User: How does this 83-residue minibinder sit on its target, a beta-lactamase from Chitinophagaceae?

Target sequence: MEDDKAFEKGLNNTTTAYDLMLLFEKIAQGKAVNATASQAMIKILLDQHFNDVIPAHLPPDVKVAHKTGEISGVRHDAGIVFLPDGRKYVLVLLSKQLPDVKAGIQAMANVSALIYRHMQAK

Starting design: MEVRERLERLIEELKKVAEEIKEENDDFGIRYLDMTVRVSGDRERPFADMRLRLRSPDGGKDSYIDVAVFVSRKPDDLDDDFF

Predicted complex (target, then binder):
């Protein structure tokens, strides 16, 4: 993952988040490999053990098909959030070099909750 | 409602979150908060992104939280239920 110079130019951090977003978009649309494979991926992604980022501050009945991970020292959670009315959206959260990982995870969870409230509102 | 218009409204809400985080920074280890917010992408696939930059007051390394939210325009075969 590139540093803040690349972000200011809109190249590397945005590109990496965009690539993850495109992947999850394809999964959500049934276009990752094929429809059957994409549905299988969603089922696996819905059943994750590490739920302290995107799902952590959402209502507990909201389904989130997501995956946490670390790529080149960048921690992420990326996934599909399913709204109660049947709509869905893709969210990617990336962090780099957090001095307080626990506080950073909480901040990302709070950002997810705000985005959810905005998307829930019509 | 247009996809870009929804993203611009989301950007305004994210600016409010950034200010709230700044006001409560001691609880989350965020010392200083800088924010850059934009709507990016082409006309068919706009997305919103934001970077929360956490700065050490002592000049240490910066930390980042990057946020990207996808709201798709529908080309030919995309699901109507996406966003």
């Amino acid at each position: 993952m590139e540093d803040d110079k690349a972000f200011e130019k809109g190249l590397n951090n945005t590109t990496t988040a965009y690539d993850l977003m495109l992947l999850f978009e394809k999964i959500a649309q049934g276009k990752a490999v094929n429809a059957t494979a994409s549905q299988a991926m969603i089922k696996i992604l819905l059943d994750q053990h590490f739920n302290d980022v995107i799902p952590a501050h959402l209502p507990p009945d909201v389904k989130v098909a997501h995956k946490t991970g670390e790529i080149s020292g960048v921690r992420h959670d990326a996934g599909i959030v399913f709204l109660p009315d049947g709509r869905k959206y893709v969210l990617v959260l990336l962090s780099k070099q957090l001095p307080d990982v626990k506080a950073g995870i909480q901040a990302m969870a709070n950002v997810s909750a705000l985005i959810y409230r905005h998307m829930q509102a019509k | 409602m247009e996809v870009r218009e929804r993203l611009e409204r989301l950007i305004e809400e994210l600016k409010k979150v950034a200010e709230e985080i700044k006001e409560e920074n001691d609880d989350f280890g965020i010392r200083y908060l800088d924010m850059t917010v934009r709507v990016s992408g082409d006309r068919e696939r706009p997305f919103a992104d934001m970077r929360l930059r956490l700065r050490s007051p002592d000049g240490g390394k910066d930390s980042y939280i990057d946020v990207a939210v996808f709201v798709s325009r529908k080309p030919d075969d995309l699901d109507d239920d996406f966003f």

Reply: The binder's third strand pairs with the target through backbone hydrogen bonds to Val90, Val92, Leu94 and Lys96. Its first helix lies against the target helix carrying Val111, Leu114 and Ile115, and its tail reaches target Lys88. All structures and binding effects here come from computer prediction, not laboratory measurement.

User: With that as the template, the best design so far, how does Leu10Val+Leu14Lys+Ile65Ala look for binding?

Reply: Poor; predicted binding deteriorates, and no reliable complex emerges. In the template's first helix, Leu10 grazes target Met119 and Leu14 touches Ile115, while strand residue Ile65 meets target Leu98 and Met108. Shrinking side chains and adding charge probably both undermine this hydrophobic surface.

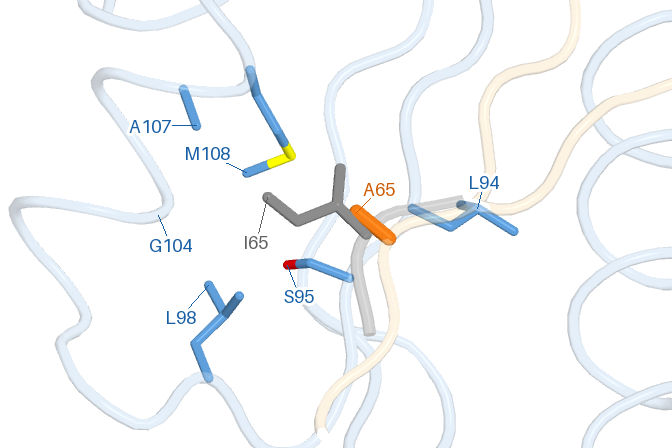
Ile65Ala near target Leu98 and Met108, with the old side chain gray, the new one orange and target residues blue. Each close-up shows one of several predicted models, with close polar atoms joined by dashes; the text goes by what most predictions agree on, which may be fewer bonds.

User: What does Val67Phe+Leu78Tyr do to affinity?

Reply: Lowers it, by prediction, leaving the placement uncertain. Val67, on the third strand, nestles against target Leu93 and Val111, where a ring may not fit. Tail residue Leu78, against target Gln29, changes too, so the blame is unclear.

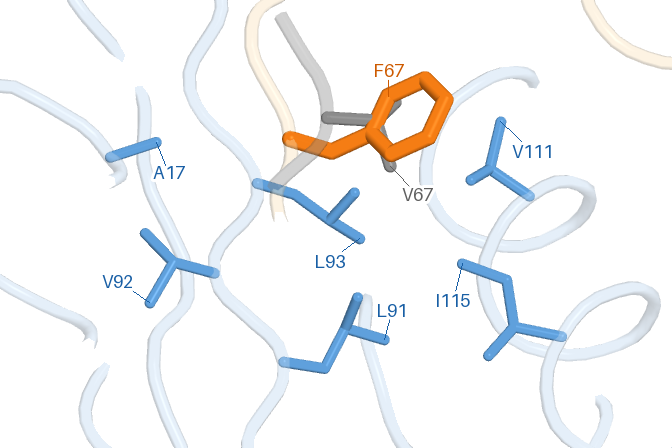
Val67Phe near target Leu93 and Val111.

User: Is Asp49Thr+Val67Arg likely to gain or lose affinity?

Reply: Likely to lose it, with no dependable pose. Asp49, on the second strand, has no stable target contact, so the likelier cause is arginine's long, charged side chain in valine's hydrophobic site.

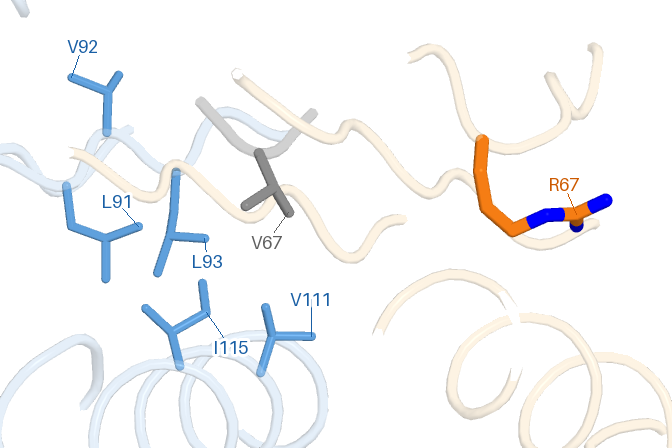
Val67Arg laid onto the template's pose, near target Leu93 and Val111.

User: How does Tyr64Glu+Phe70Leu look?

Reply: Poor; modelled binding weakens and the arrangement becomes doubtful. On the third strand, Tyr64 lies against target Lys96, and Phe70 against Met21 and Glu25. Their backbone bonds need no particular side chain, so losing the broad aromatic surfaces may be what hurts.

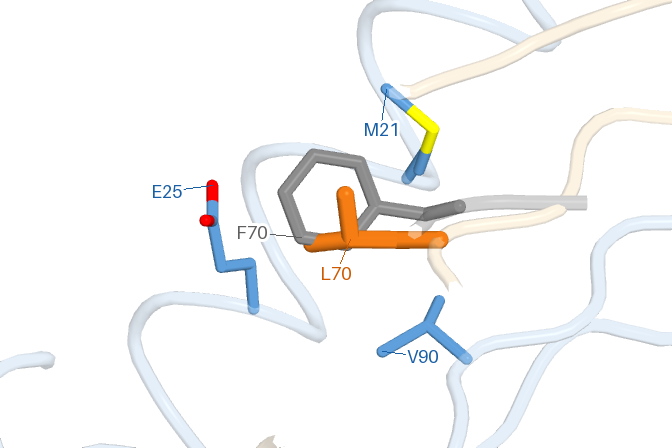
Phe70Leu near target Met21, Glu25 and Val90.

User: What does Arg53His+Tyr64Lys do to affinity?

Reply: Lowers the predicted affinity, without a trustworthy complex. Second-strand Arg53 has no lasting target contact. Lysine at 64 would replace a ring with a positive charge beside target Lys96, plausibly an unfavorable exchange.

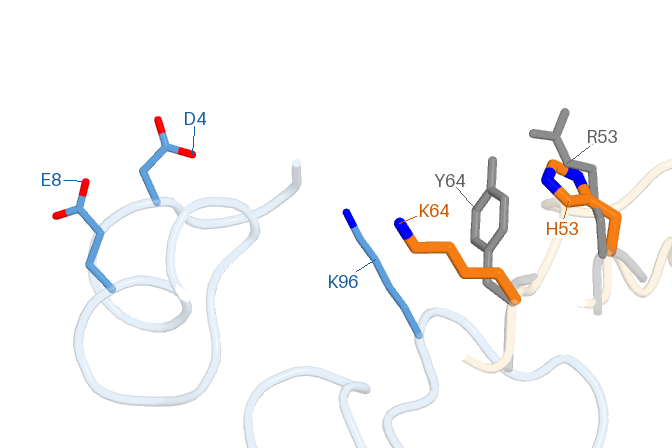
Tyr64Lys and Arg53His with target Asp4, Glu8 and Lys96.

User: Should Arg51Val+Tyr64Ser gain or lose affinity?

Reply: It is expected to lose, again without a settled pose. Second-strand Arg51 has no regular target partner. Neutral serine fares poorly like both charged replacements, suggesting that Tyr64's ring matters, although it never changes alone.

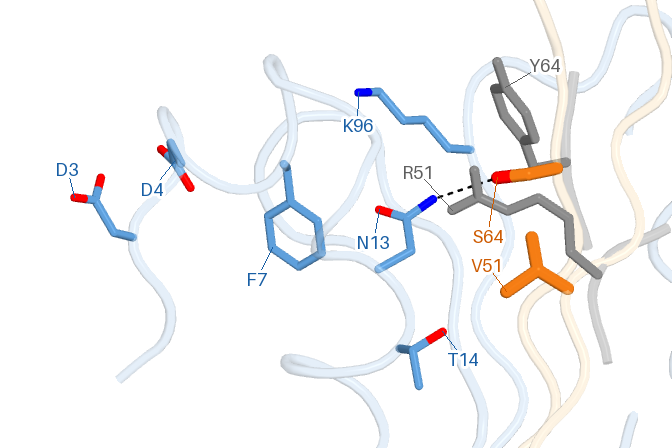
Tyr64Ser and Arg51Val with target Asn13, Thr14 and Lys96.

User: How does Thr36Leu+Val67Tyr+Phe83Gly look?

Reply: Unfavorable; computed binding drops and the binder cannot be placed reliably. First-strand Thr36 makes no consistent contact. Tyrosine may crowd Val67's site, while glycine removes the terminal ring that touches target Met119.

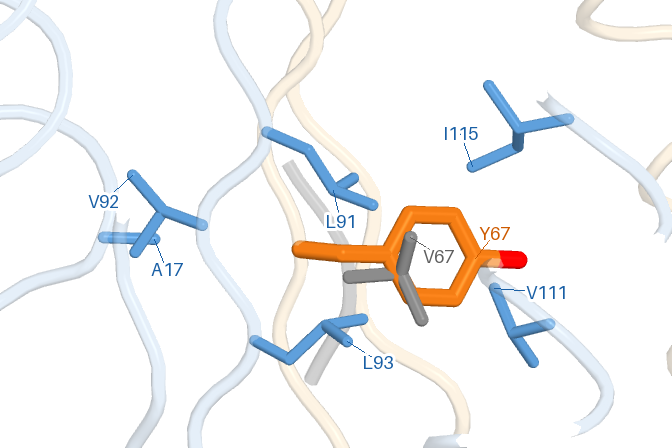
Val67Tyr near target Leu93, Val111 and Ile115.

User: What does Phe28Asn+Val69Ile do to affinity?

Reply: Nothing meaningful; predicted affinity holds steady, and the template stays. On the third strand, Ile69 keeps valine's contact with target Ile115. The pose shifts, loop residue 28 loses target Ala103, and binder Phe83 leaves target Met119, so those contacts may be dispensable.

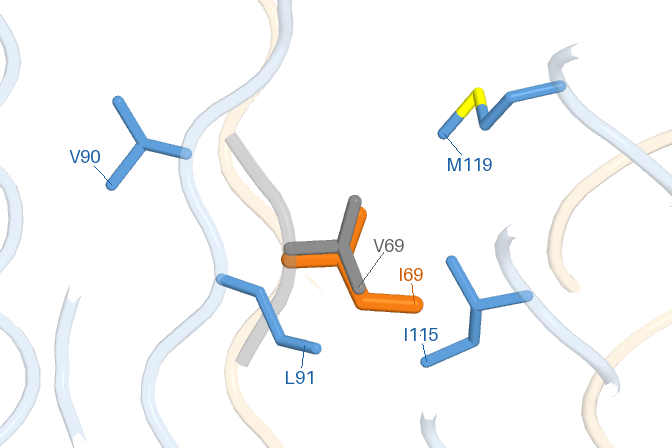
Val69Ile near target Ile115 and Met119.

User: Is Arg38Phe+Ile65Val likely to gain or lose affinity?

Reply: Likely to lose, with no credible pose. First-strand Arg38 only brushes target Phe7. Valine, one carbon shorter than isoleucine, may underfill the space by target Leu98 and Met108, though Phe38 could also be responsible.

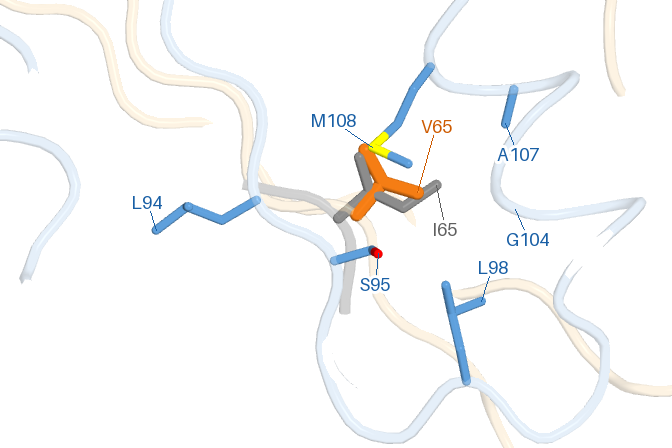
Ile65Val near target Leu98 and Met108.

User: How does Arg53Asn+Val67Trp look?

Reply: Poor; predicted binding declines and the complex is uncertain. Arg53 has no firm target contact to lose. Tryptophan, like phenylalanine, arginine and tyrosine, is much larger than Val67, which points to limited room beside target Leu93 and Val111.

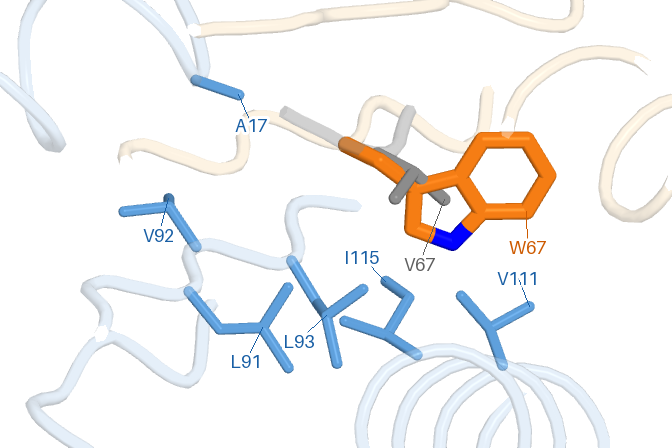
Val67Trp near target Leu93, Val111 and Ile115.

User: What does Ala68Asn+Val69Leu do to affinity?

Reply: Raises it in the prediction, making this the template. The pose shifts. Asn68 retains alanine's backbone pairing with target Val92, adds a hydrogen bond to that backbone, and touches Val92 and Met21. Leu69 keeps target Ile115 and also reaches Tyr89. The amide and the longer hydrophobic side chain may both reinforce the third strand.

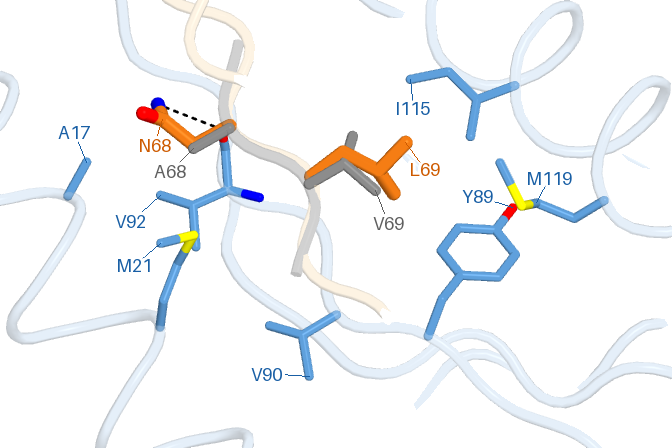
Ala68Asn and Val69Leu near target Met21, Tyr89, Val92 and Ile115.

User: Should Tyr64Glu+Ser72Arg gain or lose affinity?

Reply: It is predicted to lose heavily, with no reliable placement. In this template, Tyr64 touches target Lys96 and Asn13 and hydrogen bonds to the latter, while loop residue Ser72 just skims target Gln29. Given the earlier results, removing tyrosine is the likelier cause.

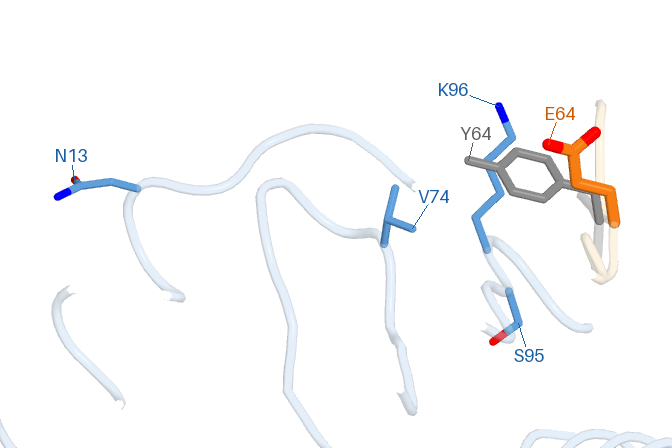
Tyr64Glu near target Asn13 and Lys96.

User: How does Glu13Arg+Glu20Asp+Ser72Arg look?

Reply: Promising; predicted binding improves, and all three mutations enter the template. Arg72 forms a salt bridge with target Glu25, further implicating Glu64 in the previous design. In the first helix, Glu13 hardly reached target His118, whereas Arg13 touches Met119 and hydrogen bonds to Ala121's backbone, despite nearing positively charged Arg87. Asp20 keeps target Leu114 and the hydrogen bond to His118 but loses the Arg117 salt bridge. Binder Asn68 leaves target Met21. The new arginine contacts plausibly outweigh these losses.

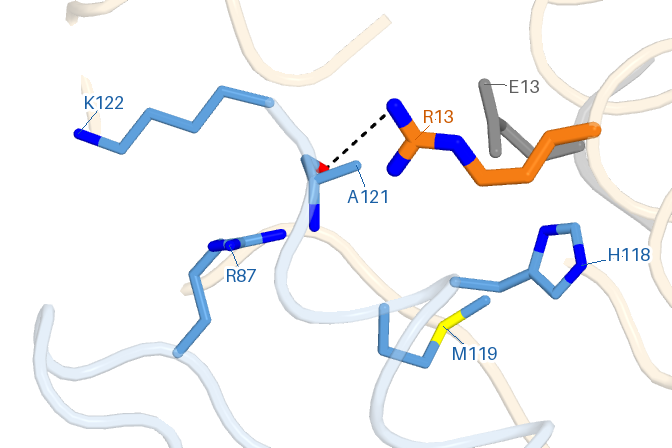
Glu13Arg near target Arg87, Met119 and Ala121.

User: What does Ile21Val+Phe70Leu do to affinity?

Reply: Lowers it, as modelled. In the first helix, Val21 keeps target Val111 but loses Leu114. Leu70 keeps its backbone bond to target Val90 but no longer rests against that residue. Binder Asn68 regains target Met21, which apparently cannot offset the reduced hydrophobic coverage.

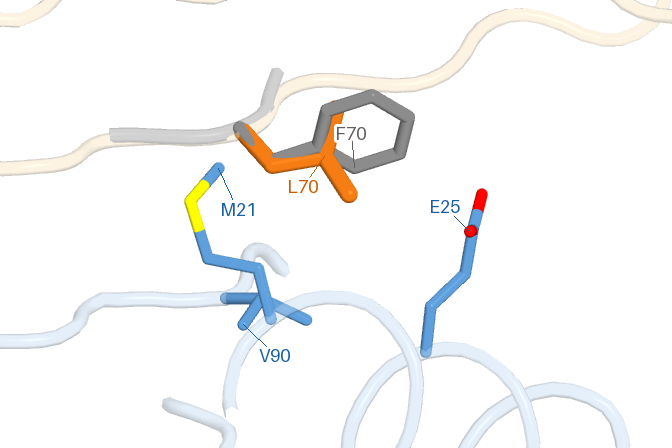
Phe70Leu near target Met21, Glu25 and Val90.

User: Is Gly59Arg+Asp66Glu likely to gain or lose affinity?

Reply: Likely to lose. Loop residue 59 goes from grazing target Pro99 to leaning on it, and third-strand Glu66 retains aspartate's contacts with target Leu94. However, binder Asn68 loses its extra hydrogen bond to target Val92. That loss, or replacing a flexible glycine, could explain the decline.

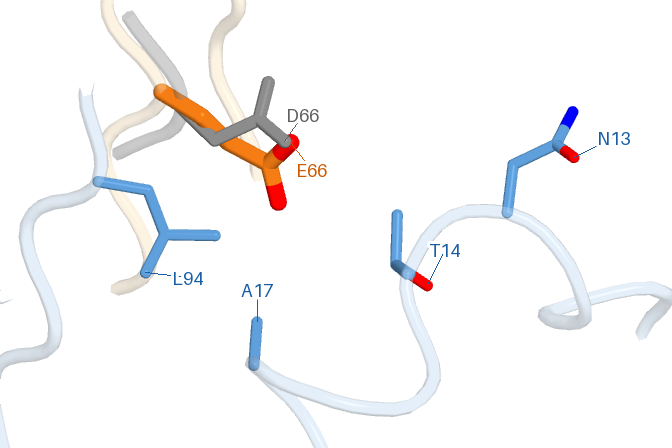
Asp66Glu near target Asn13, Thr14 and Leu94.

User: How does Val17Ile+Lys61Thr look?

Reply: Promising; computed binding improves, and this becomes the template. First-helix Ile17 touches target His118 as valine did, and loop position 61 has no stable contact either way. Elsewhere, binder Arg9 gains a hydrogen bond to target Lys122's backbone, while binder Phe28 leaves target Ala107. Isoleucine may fit more snugly, but the contacts don't clearly explain the gain.

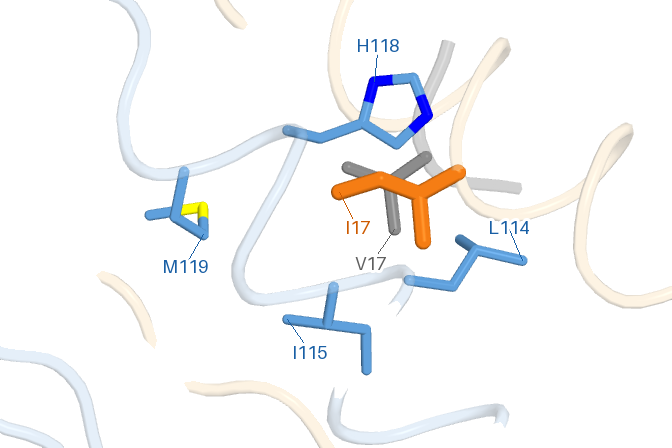
Val17Ile near target Leu114, Ile115 and His118.

User: What does Ser63Ala+Phe70Leu do to affinity?

Reply: Lowers it sharply, by prediction. Just before the third strand, Ala63 still touches target Gln97 but lacks the hydroxyl to bond with its backbone. Leu70 trades contact with target Val92 for Glu25, and binder Arg9 loses its new bond. Binder Asn68 gains target Met21 and Leu69 gains Met119, apparently too little to compensate. Neither mutation can be blamed alone.

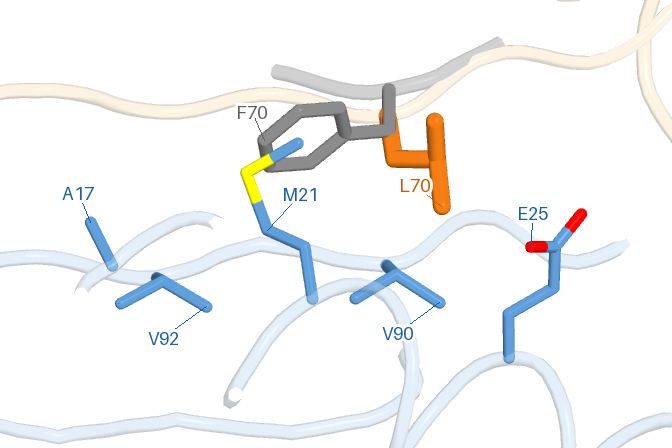
Phe70Leu near target Met21, Glu25, Val90 and Val92.

User: Which design is best overall, and what does this target want?

Reply: The best carries Glu13Arg+Val17Ile+Glu20Asp+Lys61Thr+Ala68Asn+Val69Leu+Ser72Arg. It is predicted to bind far better than the start, with a confidently modelled interface.

Final design: MEVRERLERLIERLKKIAEDIKEENDDFGIRYLDMTVRVSGDRERPFADMRLRLRSPDGGTDSYIDVNLFVRRKPDDLDDDFF

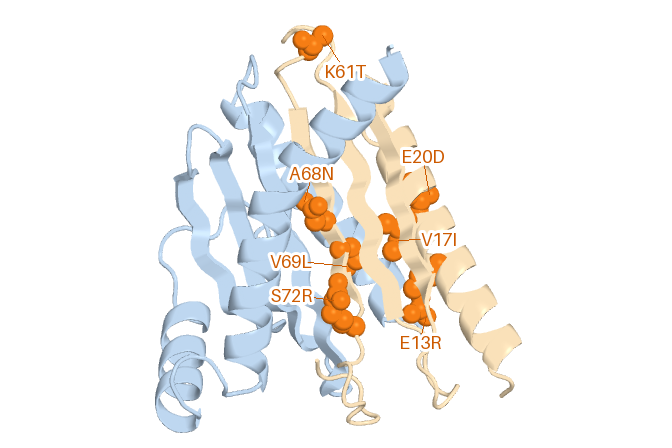
The final complex, with the target pale blue, the binder pale orange and side chains that differ from the start as orange spheres.

The predictions favor a binder strand paired along target residues 90 to 96, with closely fitted side chains: Ile65 against target Leu98 and Met108, small Val67 against Leu93 and Val111, and Leu69 against Tyr89 and Ile115. They favor rings at binder positions 64 and 70, and Ile17 and Ile21 facing the target's helix.

Around that core, they favor polar groups with specific partners: binder Ser63 and Asn68 for the backbones of target Gln97 and Val92, Asp20 for His118, Arg72 for Glu25, and Arg9 and Arg13 for the backbone at the target's C-terminal end.

Mutations always come in combination here, so individual preferences are inferences. With that caution, the predictions argue against bulk or charge at binder position 67, smaller side chains at 21 or 65, removing Ser63's hydroxyl, and giving up the rings of Tyr64 or Phe70.